Substitutions in a minibinder against a Xanthomonadales acyl-CoA thioester hydrolase

The binder covered the exposed edge of a β-sheet on this hydrolase, the sheet face beside it and a neighboring turn. The edge offered free backbone hydrogen-bonding groups, the face was largely alanine and valine, and arginines lay around the rim. All structures and outcomes described here came from computational prediction, and none was tested experimentally.

Target sequence: MSAIDEGIGAVALPLLARVPMAVRWGDLDAFNHVNNAAFLVYAQEARLAWLAGVEGAWFDETMMPVVAAAQVNYRRQLAWPARIAVELATKRMGNSSVTIAHRIVDEHDATVVYADGEVVMVWIDPASGRSVPLPPAIRAACQSSLESGATTSK

Starting binder, 94 residues: KSLKEKLEELEELFDDPEDRELFREFFESFEDVFEDVLEFFSDSDSGSGGDDYYQYSYFFEIFFDMLRVFLRENLFMPDEDIEEFMEKFEEILQ

Co-folded model of the target and the binder:
């Protein structure tokens, strides 16, 4: 398979998750194209599905995740009806943050890429307002994917 | 002004040395996050054709929200004093 775009346009790291989902009619603009904002929602839903499967606590009253930055590249228009999959991978891991890359592809043909991008997630202690180190469960989940690439120093 | 110079100026908003120390710890906890966000934008050049991309930083929104939490929950500042403080804080940060 010449999936060079997958190797070039996506980080060649083990996946954190692959989350299939259906485009909803309410996601569309007036021209039967998925609204650009909906791609952010698909990525968010995939991250939540991944987090729900993490072994151990990834949030509590002392540590809650928030998104500090986001980027999305719109590659191909997506219409309703369709089934897609969101593929997640760790791009880099900091002390209190992690950068999660995503690709939004056709559920049955990953060479059809609708969007790809990244977010920076940070963990915050809501009682103090301070950022806090990544929960151990999150660090463990992301570590194996990241070990095949260079750790970014600050 | 450098970030260090702004921190020194911001610390002067607090009279109590214990409050200054707590604020310094609060502020420094976000230095790593800020650096990660900066690197994200440096490394995330997509090279997308046309203007078919979206890129946004939520850092300052988060930082100011968390600063309000810090003032209220850790320094026990009344709500009306928090808003006055935030005005002074934002003025210095500009």
């Amino acid at each position: 398979m010449s999936a060079i775009d997958e190797g070039i346009g996506a980080v060649a790291l083990p996946l954190l998750a692959r989350v299939p989902m259906a485009v909803r009619w309410g996601d569309l603009d007036a021209f039967n194209h998925v609204n650009n904002a909906a791609f952010l929602v698909y990525a968010q839903e995939a991250r939540l599905a991944w987090l729900a499967g993490v072994e151990g606590a990834w949030f509590d009253e002392t540590m809650m995740p928030v998104v500090a930055a986001a980027q999305v590249n719109y590659r191909r228009q997506l219409a309703w009806p369709a089934r897609i999959a969101v593929e997640l991978a760790t791009k880099r891991m900091g002390n209190s943050s992690v950068t999660i890359a995503h690709r939004i592809v056709d559920e049955h043909d990953a060479t059809v890429v609708y969007a790809d991008g990244e977010v920076v997630m940070v963990w915050i202690d809501p009682a103090s307002g301070r950022s806090v180190p990544l929960p151990p469960a999150i660090r463990a989940a992301c570590q194996s994917s990241l070990e095949s690439g260079a750790t970014t120093s600050k | 002004k450098s970030l260090k110079e702004k921190l020194e100026e911001l610390e002067e908003l607090f009279d109590d040395p214990e409050d200054r120390e707590l604020f310094r710890e609060f502020f420094e906890s976000f230095e790593d996050v800020f650096e990660d966000v900066l690197e994200f934008f440096s490394d995330s050049d997509s090279g997308s054709g046309g203007d078919d991309y979206y890129q946004y930083s939520y850092f300052f929104e988060i930082f100011f929200d968390m600063l309000r939490v810090f003032l209220r929950e850790n320094l026990f500042m009344p709500d009306e004093d928090i808003e006055e403080f935030m005005e002074k804080f934002e003025e210095i940060l500009q």

In the starting model, a short binder strand and the start of helix 4 paired with the target's edge between A68 and Y74. Binder helix 2 crossed the sheet face, and helices 2 and 4 flanked the target's turn region, I124 to S131. Each variant was compared with the parent, the best design up to that point. Substitutions always refer to the binder.

S29->G + Q55->G was predicted to be strongly deleterious. In the parent, S29 of helix 2 hydrogen-bonded to target S131, and Q55 of the strand lay against target Q71. The variant could not be placed reliably. Glycine removes side-chain contacts and loosens both helices and strands, so either substitution could have been responsible.

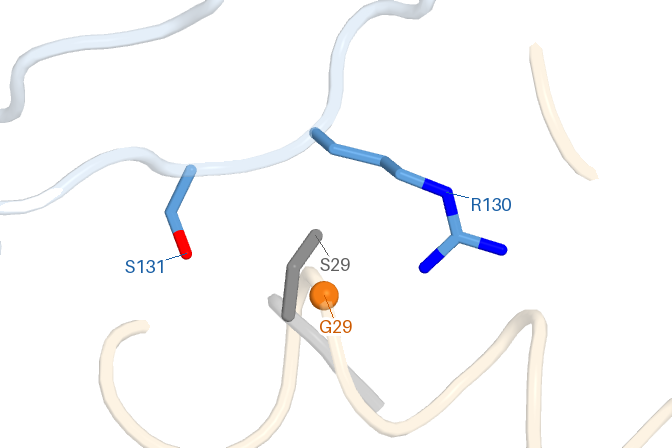
S29->G near target R130 and S131, with the old side chain in gray, the new one in orange and target residues in blue. The close-ups each come from a single predicted structure, whose polar contacts are dashed; the description keeps to bonds found in a majority of the models.

F40->H + S44->N was computed to be unfavorable. Binder F40, in helix 2, had covered target A69, A70, Q71, T99, E118 and V120. Histidine hydrogen-bonded to E118 but covered less of this patch, and binder D36 lost its salt bridge to target R92. Position 44, in helix 3, only grazed the target with either side chain.

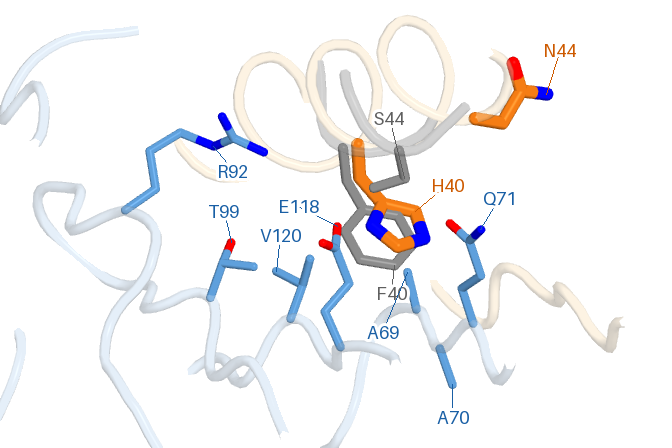
F40->H + S44->N with target residues including A69, Q71, R92, E118 and V120.

V33->F + N74->L was predicted to be very harmful, leaving no dependable binding mode. Binder V33 had rested on target V122, where a phenyl ring may have been too large. Binder N74, in helix 4, had hydrogen-bonded to the backbone of target A127, which a leucine side chain cannot do. The two effects could not be separated.

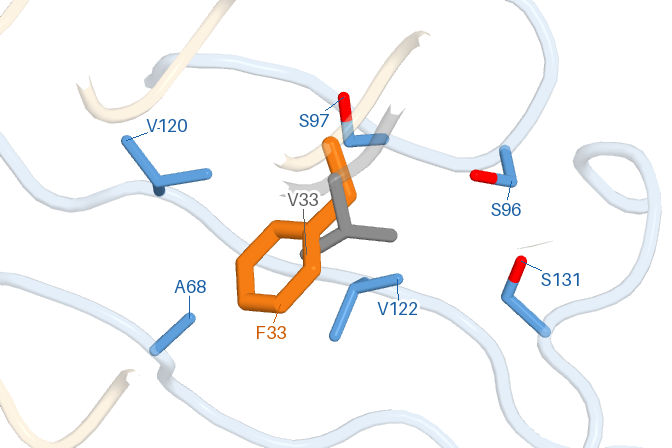
V33->F with target S97, V120, V122 and S131.

E35->D was predicted to be neutral. The helix 2 glutamate had only brushed target K154, and the shorter aspartate made no lasting contact, as suits a peripheral position.

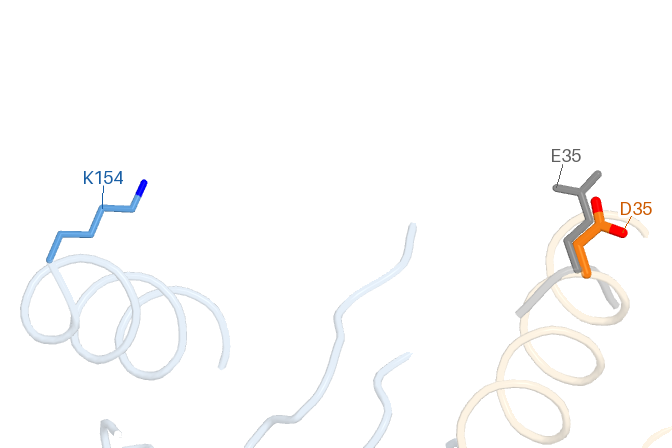
E35->D beside target K154.

Y53->R + Y58->N was predicted to be harmless, though no improvement. On the binder strand, tyrosine 53 had leaned on target N73, whereas arginine hydrogen-bonded to it and reached target Q71. At the start of helix 4, asparagine 58 gave up the ring's contacts with target V67 to A69 but kept the backbone bond to A68, to which binder S57 now also bonded. The new polar contacts may have offset the lost packing.

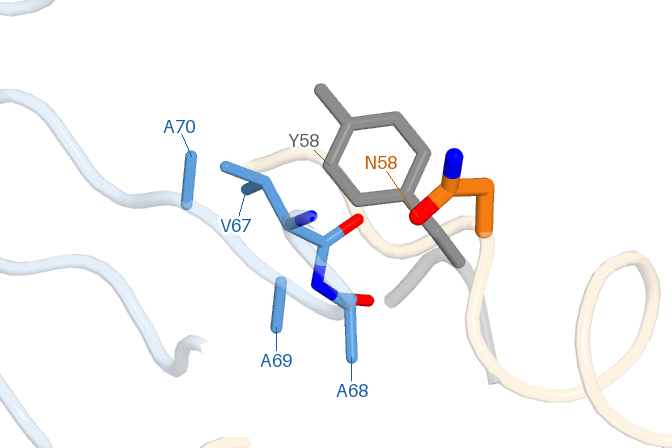
Y58->N along target V67 to A70.

Y54->W was predicted to be deleterious. Binder Y54 had nestled against target L40 and Y74 while its backbone paired with target V72. Tryptophan held no stable contact, and its binder neighbors D52 and Y56 lost their backbone bonds to the target. The larger indole probably did not fit and displaced the strand.

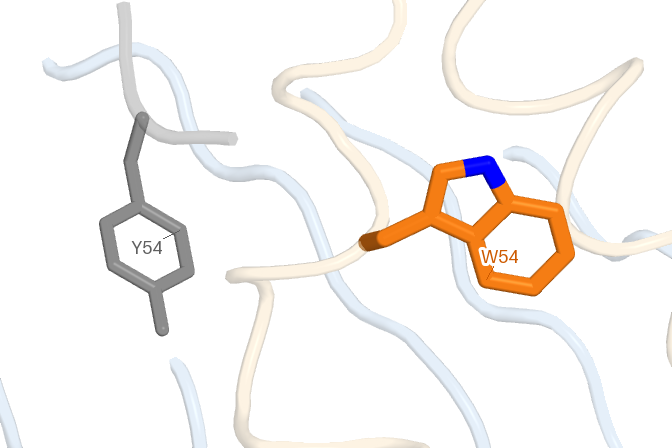
Y54->W with the old binder laid onto the new pose, and no target residue near enough to be drawn.

F40->H + Y54->F was computed to be unfavorable. Binder F54 kept the tyrosine's contacts, while H40 again bonded to target E118 and lost touch with T99. With both histidine variants falling behind, suspicion rested on a polar ring over this partly apolar patch, although that substitution was never tested alone.

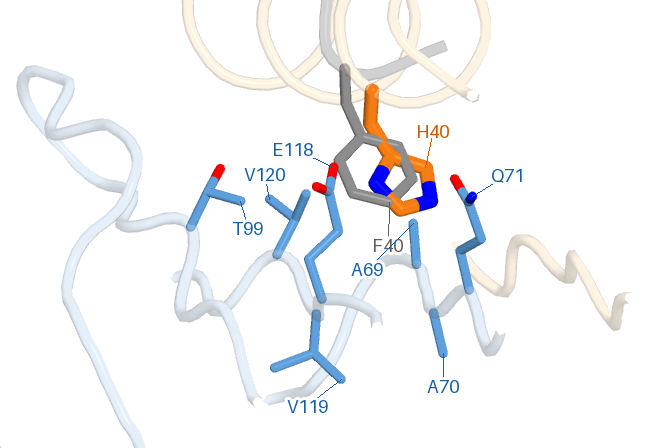
F40->H over target A69, Q71, T99, E118 and V120.

Y54->M + M66->S was predicted to be severely deleterious, and the model found no convincing complex. The pair removed the ring that met target L40 and Y74 and shortened the helix 4 side chain that had reached target I124 and G129. Hydrophobic contact was plausibly weakened at both ends of the site.

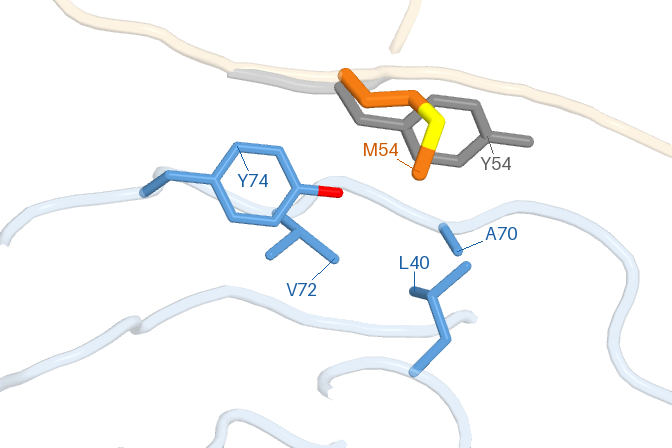
Y54->M with target L40, A70, V72 and Y74.

S29->D + F30->W was predicted to be neutral. In helix 2, D29 formed a salt bridge with target R130 and kept a backbone bond to S131. Binder W30 stayed against target I124, R130 and S131 and hydrogen-bonded to the G129 backbone. Elsewhere, binder D52 and Y54 lost their strand pairing, which may have canceled these gains. The parent was kept.

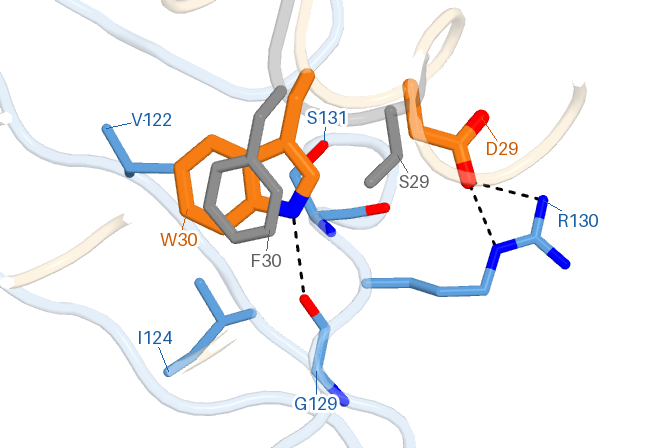
S29->D + F30->W with target V122, I124, G129, R130 and S131.

V69->A + E73->D was computed to be highly unfavorable, with no trustworthy placement of the binder. In helix 4, V69 had sat against target G129, and E73 had just skimmed target A127. A glycine surface leaves the partner to supply the bulk, so alanine may have been too small, though aspartate's poor helix propensity could also have mattered.

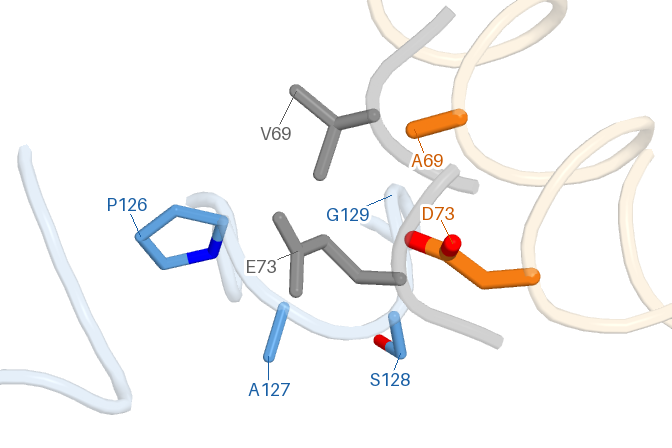
V69->A + E73->D beside target P126 to G129.

F40->V + N74->E was predicted to be beneficial, and this variant became the parent. Binder V40 touched only target Q71 and E118, but nearby binder V37 now reached target A68, perhaps because helix 2 could settle closer. Binder E74 exchanged the bond to target A127 for a salt bridge with R130, and binder V69 gained contact with target S128. Either substitution could have supplied the gain.

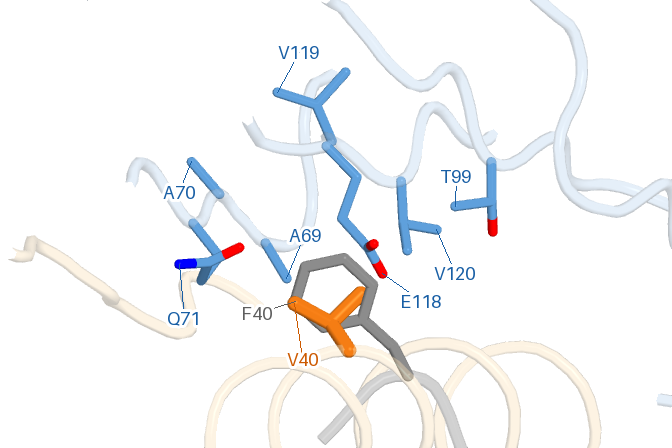
F40->V over target A69, Q71, T99, E118 and V120.

E39->W + V40->W was predicted to be very harmful. In helix 2, W39 lay against target R92, which the glutamate had hardly reached, and W40 spread over target A69 to Q71, E118 and V120. However, binder V37 lost target A68 and A69, and binder Y54 lost target L40. The added bulk may have propped the helix away from the sheet.

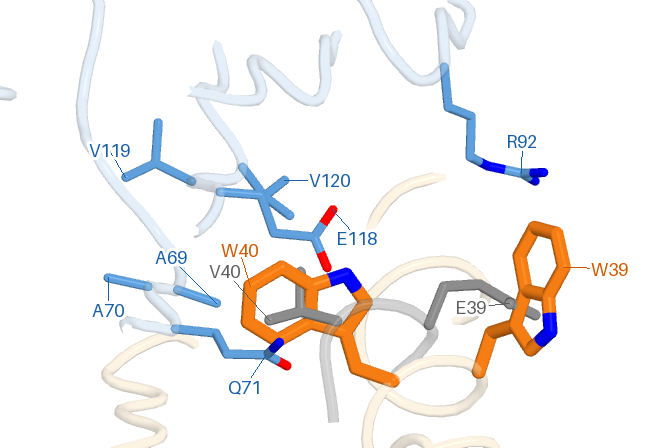
E39->W + V40->W with target residues including A69, Q71, R92, E118 and V120.

E39->R + E73->N was predicted to be helpful, and both substitutions were carried forward. Binder N73 turned a simple contact with target A127 into a hydrogen bond to its backbone, much like the one N74 had once made. Binder R39 lay alongside target R92 despite their like charges. Arginines can stack, but the contacts did not establish whether R39 helped or was merely tolerated.

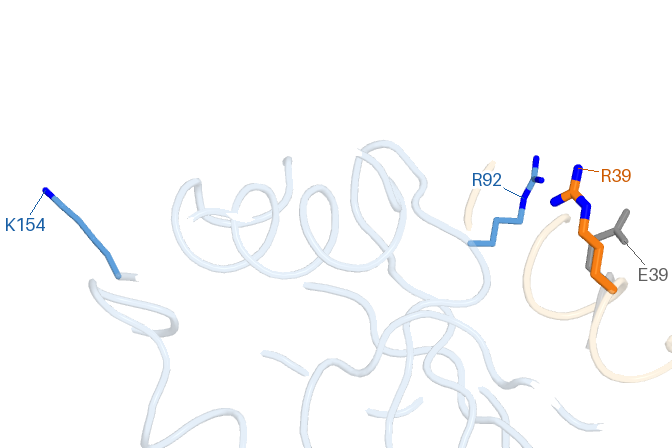
E39->R near target R92 and K154.

I62->Y + E74->I was computed to be strongly unfavorable. In helix 4, isoleucine 62 had fitted against target V66 and A68. Tyrosine kept only V66, and binder Y58 lost its packing against target V67 and A68, suggesting crowding. Binder I74 still touched target S128 but could not form the R130 salt bridge. New contacts from binder Y56 and S57 evidently did not compensate.

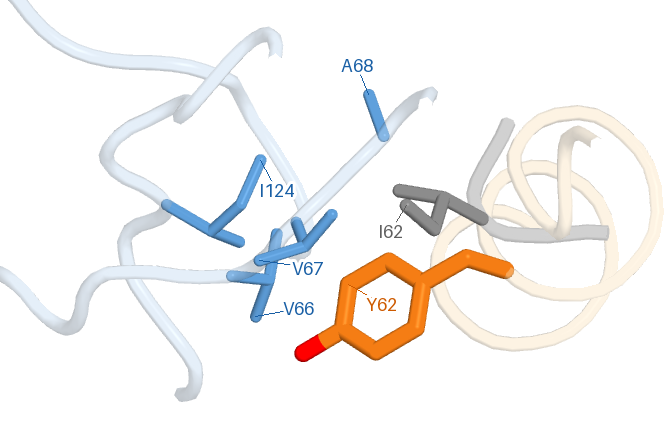
I62->Y with target V66, V67, A68 and I124.

Y56->Q was predicted to be beneficial and was retained. Both residues made the same backbone hydrogen bond from the binder strand to target A70, so the contacts did not explain the gain. A polar side chain may simply have suited a position where the ring had no target partner.

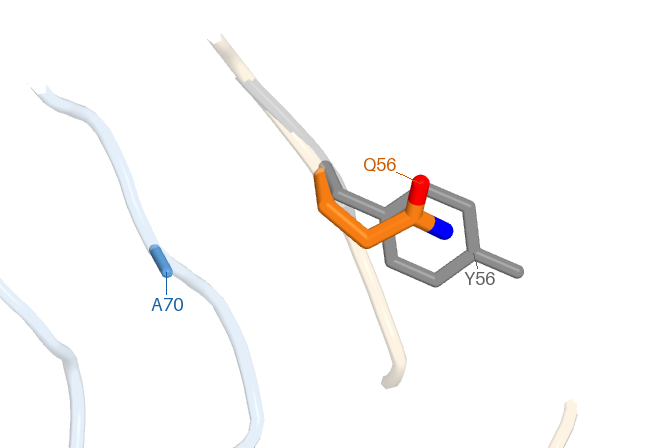
Y56->Q beside target A70.

That variant was the best overall, carrying E39->R + F40->V + Y56->Q + E73->N + N74->E. It was predicted to be far better than the start and had a confidently modeled interface, which also included salt bridges from binder D43 and D45 to target K91 and R75, respectively.

Final binder: KSLKEKLEELEELFDDPEDRELFREFFESFEDVFEDVLRVFSDSDSGSGGDDYYQQSYFFEIFFDMLRVFLRNELFMPDEDIEEFMEKFEEILQ

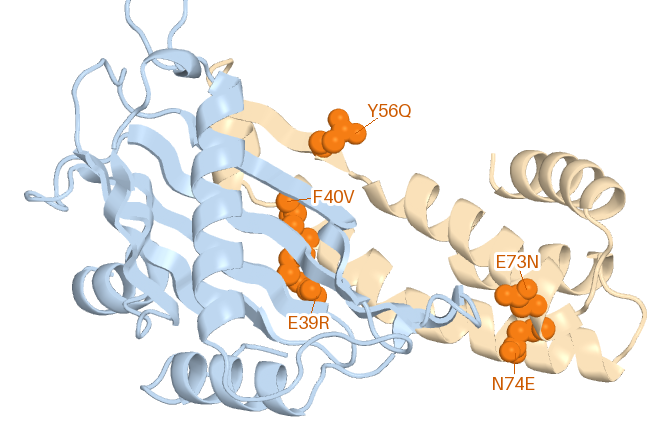
The final complex, with the target in pale blue, the binder in pale orange and side chains differing from the start as orange spheres.

For this target, the predictions favored backbone pairing from binder positions 52, 54, 56, 58 and 59 to the sheet edge, with a tyrosine-sized ring at 54 against target L40 and Y74 and glutamine at 56. They favored compact hydrophobic side chains at binder 33, 37, 40 and 62 over the sheet, and an aromatic at 30, methionine at 66 and valine at 69 around target I124 and G129. At the rim, the best model used acids at binder 25 and 74 for target R130, aspartate at 36 for target R92, and asparagine at 73 for the target's A127 backbone.

Tryptophan at binder 54 was disfavored on its own. The other cautions rested on paired substitutions and were less certain: avoid glycine at 29 and 55, larger rings at 33, 40 and 62, histidine at 40, smaller side chains at 66 and 69, and hydrophobic residues at 74.